Nanobody mutations at the surface of a DUF3764 protein

The target is a bacterial DUF3764 domain-containing protein.

Target sequence: MPTVIMRGKLEKSYDHWVAAFDAHESARKAVGLNVLYRGHDLNDSGVIHIVMHTPSMETVSKFMQDNAEYIKESGNVPGSVELTVCSDM

Starting nanobody, numbered sequentially along the chain: EVQLVESGGGLVQPGGSLTLSCAASGFTFSDYSMAWYRQAPGKKRELVAFIFPSGIKAYMDSVKGRFTISRDNAKNSVYLQMNSLRAEDTAVYYCAAYDEYDNPDSWGQGTLVTVSS

Structure prediction before any mutation:
């Protein structure tokens, strides 16, 4: 089960994004995504980092496609997301 | 001067229903995402539900299927319909407002919901 490290940029405040992100947890759980960490760069609250377990990269890709409007409205700049795919251990 | 005024709290039996309201003023309400939070005695304030200006909404797992957030931009109001209430829903409920560029930590005074038989 891969670990995905995501880096993204915000066009809305971090407090707005994090509230929207946390409210979206049931949608992530429904497809097997498990968030291990979410936060922002210490020196830049407009840069976010998310660490999660996923059943597959296809799951992450489909979730992002299916929820693109929600993710955009949360403040995550479209096209700014960088992914690093890591081993579980 | 952002003002948020919650109302509609009260004493209700388990399995009962309540509707909370939050009246907003001092900002362009239709531009702001809104949320409901709650704080039980001795616990940290926790997110309950979130709603974007577009009407897109989401819920924490503890309330999904039982609570419904809604907004009426003409009345500058956000609502929380609470059904199938449980003892663990007992808390002071707060509404919050967010904008696109500022981090307004704007909270109302809260409204108490007590679920007890």
């Amino acid at each position: 089960m891969p670990t995905v490290i995501m880096r993204g940029k915000l066009e809305k405040s971090y407090d707005h994004w994090v509230a929207a992100f946390d409210a979206h947890e049931s949608a992530r759980k429904a497809v097997g995504l498990n968030v291990l960490y979410r936060g922002h760069d210490l020196n830049d609250s407009g840069v976010i980092h998310i660490v999660m377990h996923t059943p597959s990269m296809e799951t992450v890709s489909k979730f992002m496609q299916d929820n693109a409007e929600y993710i955009k409205e949360s403040g995550n700049v479209p096209g700014s997301v960088e992914l690093t795919v890591c081993s579980d251990m | 001067e952002v003002q948020l005024v919650e109302s509609g709290g009260g004493l209700v039996q388990p399995g009962g229903s309540l509707t909370l309201s939050c009246a907003a003023s001092g900002f362009t309400f239709s531009d702001y995402s809104m949320a409901w939070y709650r704080q039980a005695p001795g616990k940290k304030r926790e997110l309950v539900a979130f709603i974007f200006p577009s009407g897109i909404k989401a819920y924490m797992d503890s309330v999904k299927g039982r609570f419904t957030i809604s907004r009426d931009n003409a009345k500058n109001s956000v609502y929380l319909q609470m059904n199938s209430l449980r003892a663990e829903d007992t808390a002071v409920y707060y509404c919050a407002a967010y904008d696109e560029y500022d981090n307004p930590d704007s909270w109302g005074q809260g409204t108490l919901v007590t679920v007890s038989s």

All structures and outcomes described here are computed predictions, and none has been tested in the laboratory.

1. The first mutant is I56Y+D99S+D102N. In the binder's CDR2, I56 rests against target E69 and Y70; in CDR3, D99 grazes target S13 and H16, and D102 grazes S13. The combination is computed to be unfavorable, so the starting nanobody remains the working design. The mutant cannot be placed reliably on the target, which leaves no contacts to explain the loss.

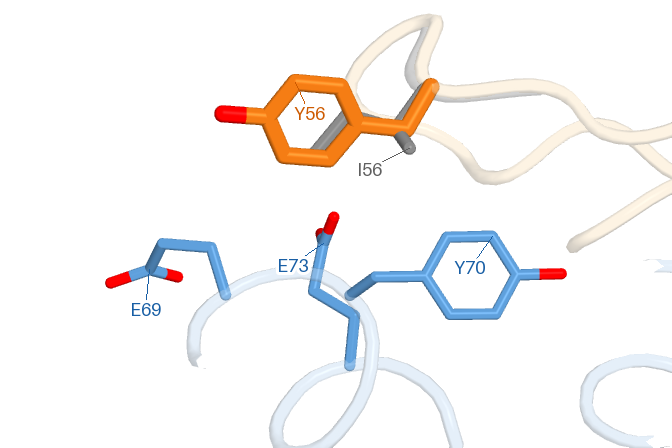
Binder mutation I56Y, with the old side chain in gray, the new one in orange, and target E69, Y70 and E73 in blue. The close-ups each come from a single predicted structure, whose polar contacts are dashed; the discussion ignores those that don't recur across predictions.

2. F52V shrinks a CDR2 side chain that spans target H16, A20, Y70, E73 and S74. This mutation is computed to be favorable and enters the working design. Valine reaches only Y70 and E73, but elsewhere binder S33 settles against target H16, binder A58 meets target H24, and the backbone of binder S54 hydrogen-bonds to target E73. The smaller residue may let its neighbors sit closer.

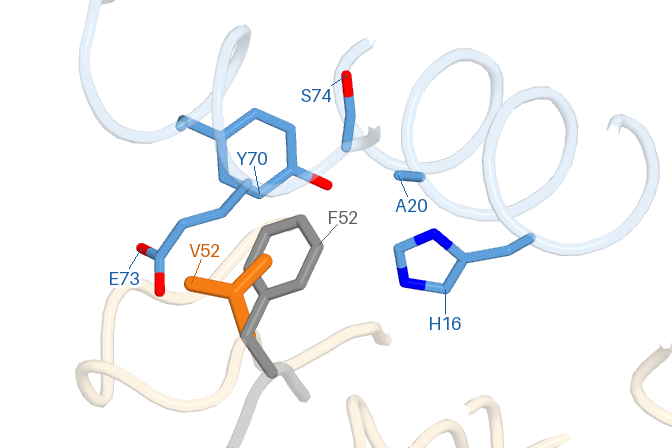
F52V among target H16, A20, Y70, E73 and S74.

3. E100P replaces a CDR3 glutamate that lies against target K12. The result is computed to be strongly unfavorable, and glutamate stays. No dependable arrangement of the complex emerges. Proline restricts the backbone and removes a negative charge near a lysine, but whether either effect matters here is unresolved.

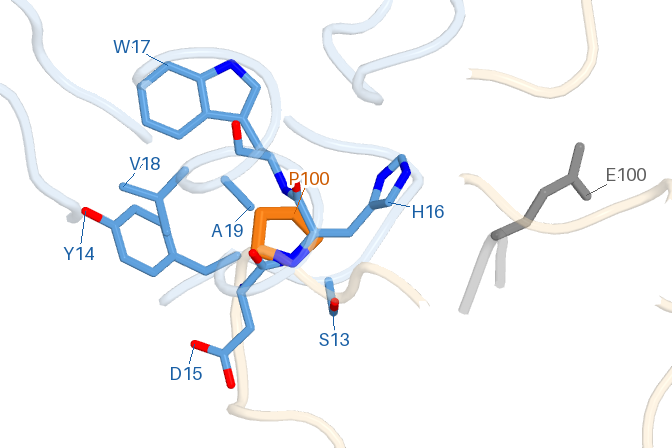
E100P, overlaid on the working design's position, beside target residues S13 through A19.

4. V52F+E100P+P104G restores the aromatic ring and moves a proline within CDR3. Beforehand, binder V52 touches target Y70 and E73, E100 touches target K12, and P104 only brushes target D15. Computed to be strongly favorable, this mutant becomes the working design. F52 regains its broad footprint, and P100 lies against target K12 while making a backbone-to-backbone hydrogen bond with S13. The backbones of binder G104 and D99 bond to target D15 and S13, respectively. Since E100P alone fares badly, its effect depends on context. Perhaps glycine gives the loop the freedom to accommodate the new proline, although no single mutation can be credited.

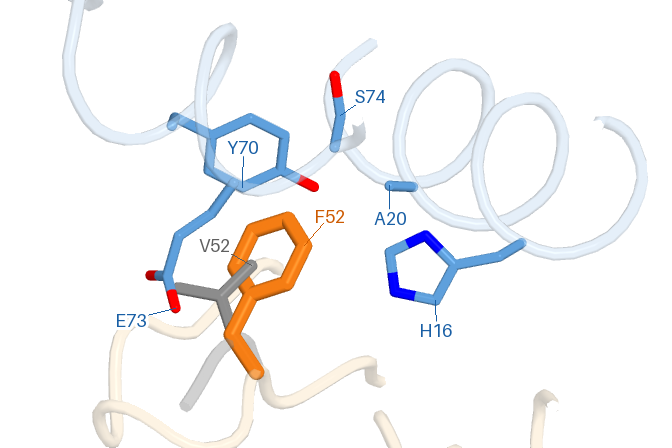
V52F with target H16, A20, Y70, E73 and S74.

5. S54K+P100W+G104H alters hydrogen-bonding positions in both loops. Binder S54 bonds to target E73, the P100 backbone to target S13 beside K12, and the G104 backbone to target D15. The set is computed to be strongly unfavorable and is discarded. W100 keeps proline's contacts, but K54 and H104 hardly reach their former partners, and binder N103 loses its bond to the target D15 backbone. The missing hydrogen bonds are a plausible cause. Lysine forms no salt bridge with E73, despite their opposite charges.

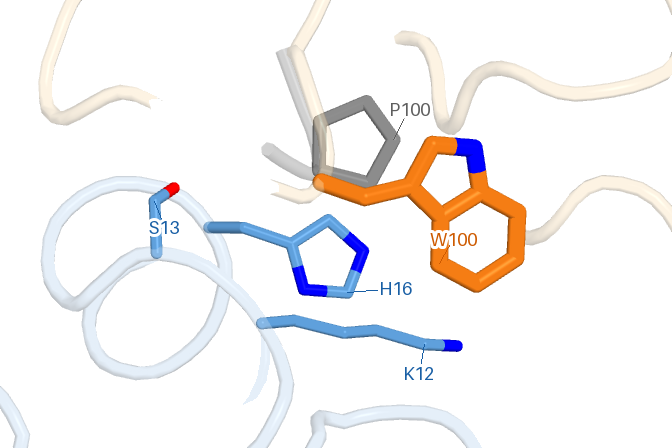
P100W next to target K12, S13 and H16.

6. P100N changes only the proline that contacts target K12 and bonds to the S13 backbone. It is computed to be unfavorable, so proline is retained. Asparagine preserves both interactions, yet binder G104 loses its bond to target D15, and binder D61 comes near the like-charged target E25. Proline's contribution may therefore lie in shaping the rest of the loop.

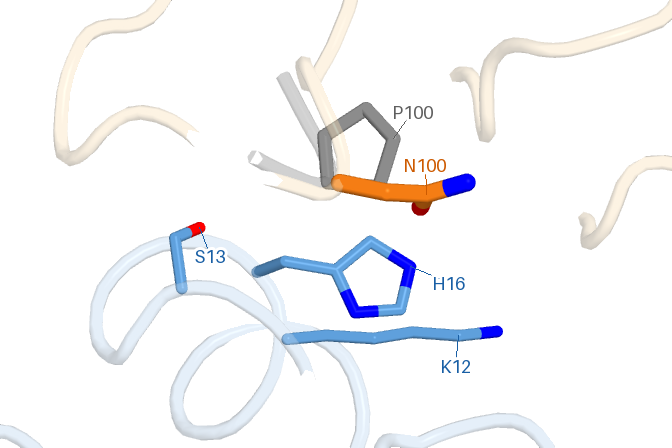
P100N alongside target K12, S13 and H16.

7. F52K+P53L+A58W falls entirely within CDR2. Binder F52 covers the target patch from H16 and A20 across to Y70, E73 and S74; P53 skims target E73, and A58 sits against target A23 and Y70. This mutant is computed to be highly unfavorable and is dropped. Its placement is too uncertain to yield contacts. A charge in place of the ring, or crowding at position 58, could be responsible.

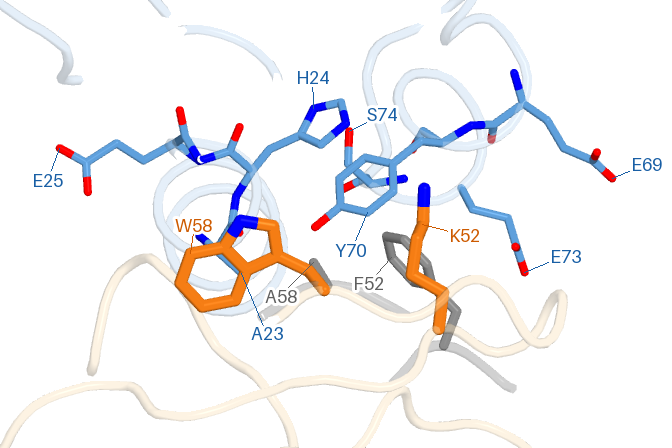
F52K+A58W, overlaid on the working design's position, near target A23, H24, Y70 and E73.

8. F52W+I56V+K57E enlarges the ring on that same patch, shortens the isoleucine lying on target E69 and Y70, and reverses the charge of a lysine at the fringe of Y70. Together the mutations are computed to be strongly unfavorable, and none is kept. The prediction settles on no trustworthy complex, so the cause remains open.

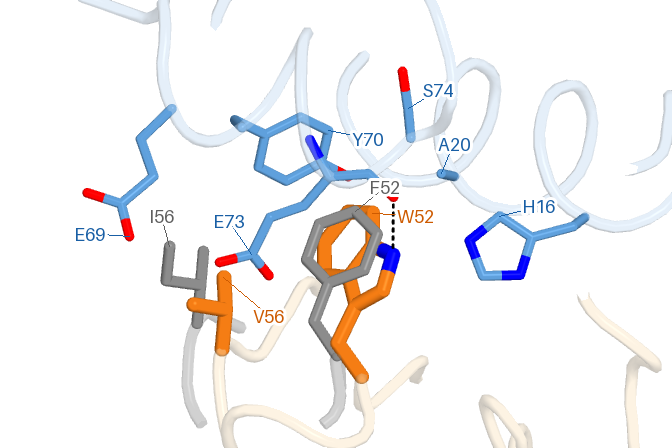
F52W+I56V facing target H16, A20, E69, Y70, E73 and S74.

9. S33T adds a methyl group to the CDR1 serine that hydrogen-bonds to target H16. The change is computed to be unfavorable, leaving serine in place. Threonine keeps the bond and also presses against H16, while binder N103 loses a hydrogen bond to target S45. The branched side chain may disturb the neighboring CDR3, though the local contacts show no obvious defect.

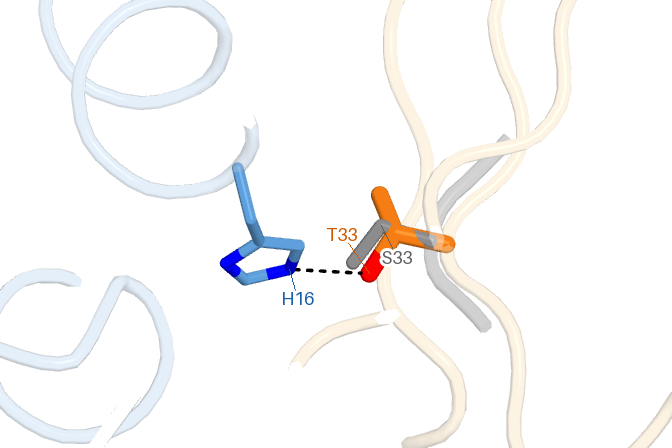
S33T beside target H16.

10. S33P removes the hydroxyl with which the same serine bonds to target H16. It is computed to be roughly neutral, and the working design is unchanged. Binder P33 and P100 now touch H16, while binder F52 and Y98 cease to. The serine's hydrogen bond thus seems replaceable. The bond from binder N103 to target S45 disappears here too, so its loss alone is unlikely to explain the threonine result.

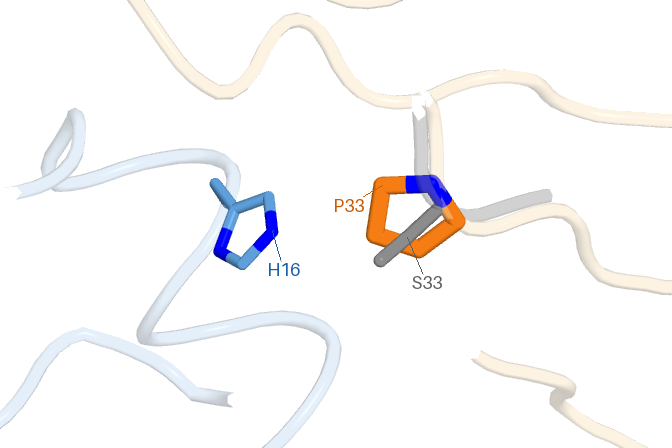
S33P with target H16.

11. In I56R+A58M+D102K, the outgoing isoleucine touches target E69 and Y70, the alanine touches target A23 and Y70, and the aspartate has marginal contact with target S13. The mutant is computed to be favorable, and all three mutations are carried forward. R56 lies along Y70 and forms a salt bridge with target E73, M58 extends its reach to target H24, and K102 remains peripheral. Added positive charge may suit a site bearing several acidic residues, but this mutant cannot separate the contributions.

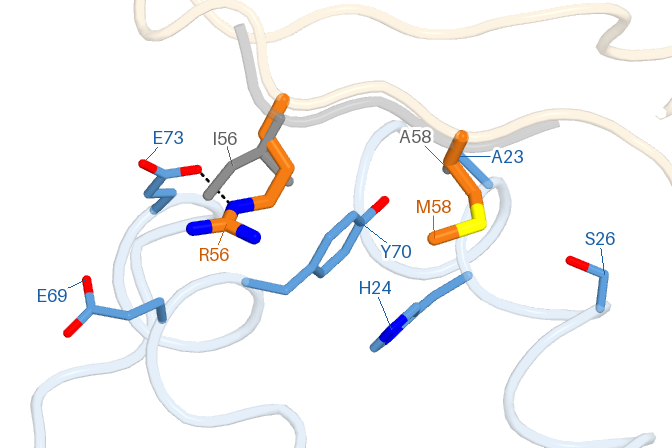
I56R+A58M with target A23, H24, S26, E69, Y70 and E73.

12. M58W+P100E+K102Y replaces the methionine on target A23, H24 and Y70, the proline at target K12 and S13, and the lysine that skirts S13. The outcome is computed to be strongly unfavorable, and the mutant is set aside. Nevertheless, W58 adds contact with target A27 and hydrogen bonds to S26 and the A23 backbone, while E100 gains a salt bridge to target K12. These richer contacts do not explain the result. Strain around the tryptophan or a less ordered CDR3 might outweigh them.

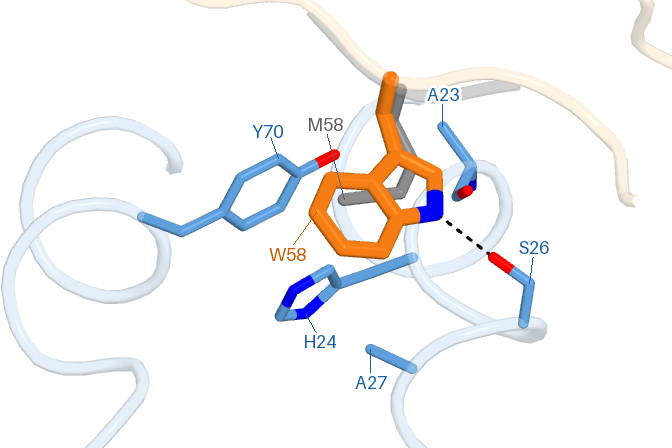
M58W among target A23, H24, S26, A27 and Y70.

13. F50Q+Y101V+N103D involves both CDR2 and CDR3. Binder F50 covers target A19, A20 and A23, Y101 lightly touches target S13, and N103 rests on target D15 while hydrogen-bonding to the backbone of Y14 and D15. The trio is computed to be very unfavorable and is not adopted. With no reliable complex to inspect, any reason is conjecture: glutamine is a poor match for a surface of alanine methyl groups, and aspartate would bring a negative charge close to D15.

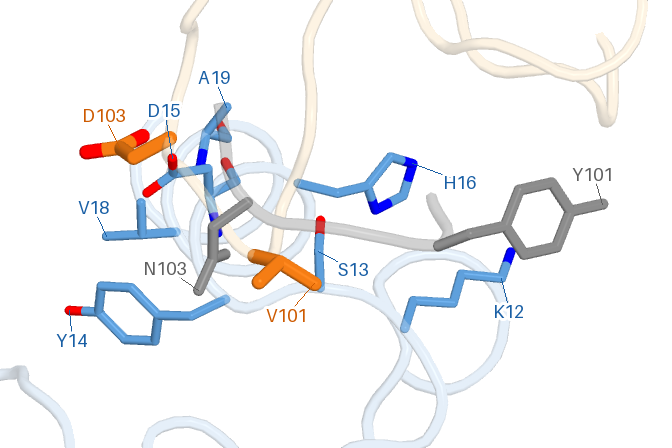
Y101V+N103D, overlaid on the working design's position, near target K12, S13, Y14, D15 and H16.

14. S54A+R56L+N103H exchanges the serine and arginine that engage target E73, along with the asparagine bonded to the backbone of target Y14 and D15. This combination is computed to be strongly unfavorable, so the working design stands. A54 makes no persistent contact, L56 lies on target E69 and Y70, and H103 bonds to target S45 without holding the Y14 and D15 backbone. The loss of polar interactions from both loops probably contributes.

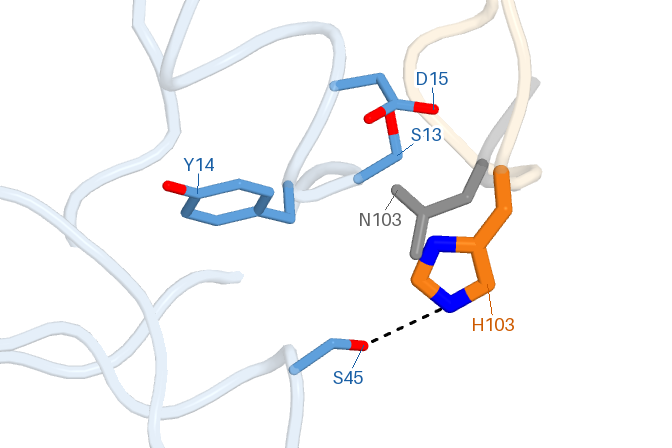
N103H with target S13, Y14, D15 and S45.

15. R56L alone removes the arginine that lies on target Y70 and pairs with E73. It is computed to make essentially no difference, and arginine stays. Leucine gives up the salt bridge and rests against target E69 and Y70, suggesting that nonpolar contact serves about as well here. The previous mutant's large loss therefore points to S54A, N103H or both.

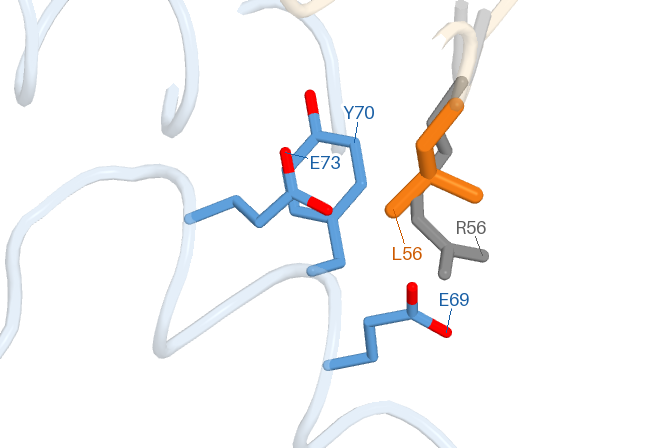
R56L beside target E69, Y70 and E73.

16. R56Y+P100T+N103K changes the arginine at target Y70 and E73, the proline at target K12 and S13, and the asparagine at target Y14 and D15. Computed to be strongly unfavorable, it goes no further. Y56 contacts target E69 and Y70, and T100 keeps proline's interactions while adding target H16, but K103 only grazes target S13 and D15. The asparagine's lost hydrogen bonds are a reasonable suspect, as is the removal of proline, which was already costly in P100N.

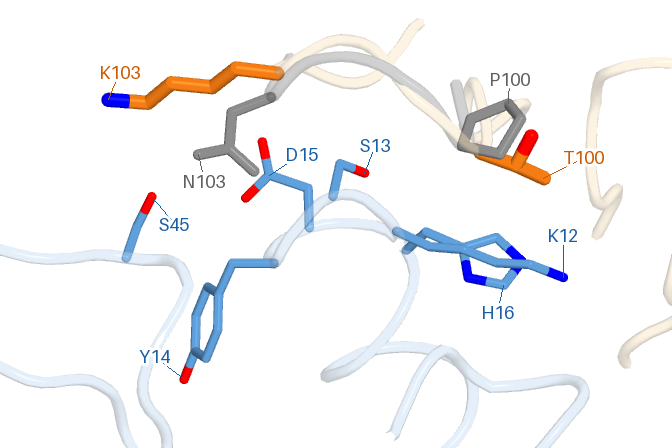
P100T+N103K near target K12, S13, Y14, D15, H16 and S45.

17. M58A returns the methionine touching target A23, H24 and Y70 to the original alanine. The reversion is computed to be favorable and joins the working design. A58 retains A23 and Y70 but gives up H24. In the binder's framework, L47 gains contact with target D22, M60 meets target A23, and D61 recovers a hydrogen bond to target S26. A small residue probably lets this face sit closer to the helix. The gain in mutant 11 thus appears to come from I56R, D102K or the pair.

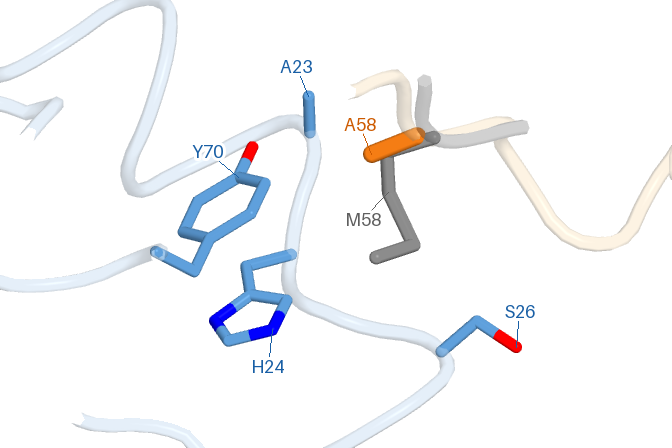
M58A with target A23, H24, S26 and Y70.

The best design overall is mutant 17, which differs from the start by I56R+E100P+D102K+P104G. It is computed to be far more favorable than the starting nanobody, and its interface is predicted with confidence.

Final sequence: EVQLVESGGGLVQPGGSLTLSCAASGFTFSDYSMAWYRQAPGKKRELVAFIFPSGRKAYMDSVKGRFTISRDNAKNSVYLQMNSLRAEDTAVYYCAAYDPYKNGDSWGQGTLVTVSS

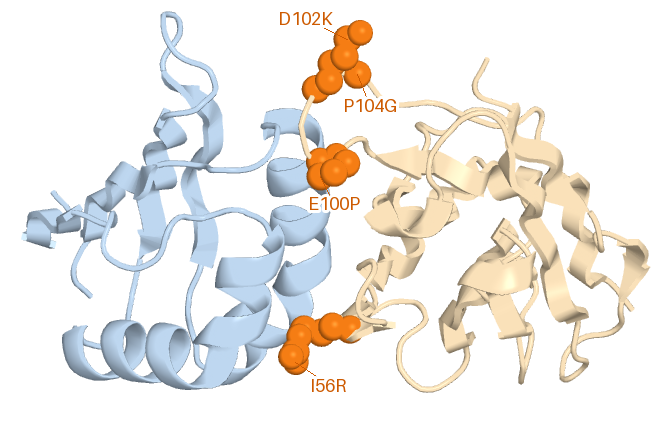
The whole final complex, with the target in pale blue, the binder in pale orange, and side chains that differ from the start as orange spheres.

Against this target, the predictions favor a binder that lays nonpolar side chains across the helices. Binder F50 covers target A19, A20 and A23, F52 spans the patch from target H16 to Y70 and S74, and Y98 lies over target D15, H16 and A19. Valine also serves at position 52 with the original CDR3, whereas combinations containing lysine or tryptophan there, or glutamine at 50, fare badly. Position 58 does best as alanine, and position 56 accepts arginine or leucine against target Y70.

Around this center, the favored designs keep compact hydrogen-bonding residues: binder S54 at target E73, and binder N103 at the backbone of target Y14 and D15. Every replacement of either belongs to a much poorer mutant, though always alongside other mutations. Binder position 33, facing target H16, accepts serine or proline more readily than threonine. In the framework, D61 and K64 bond to target S26, and D61 pairs with target K29.

In CDR3, the predictions favor P100 together with G104, an arrangement in which the binder's backbone bonds to target S13 and D15. They argue against introducing P100 while P104 remains, and against adding bulk merely to gain contacts, particularly at position 58.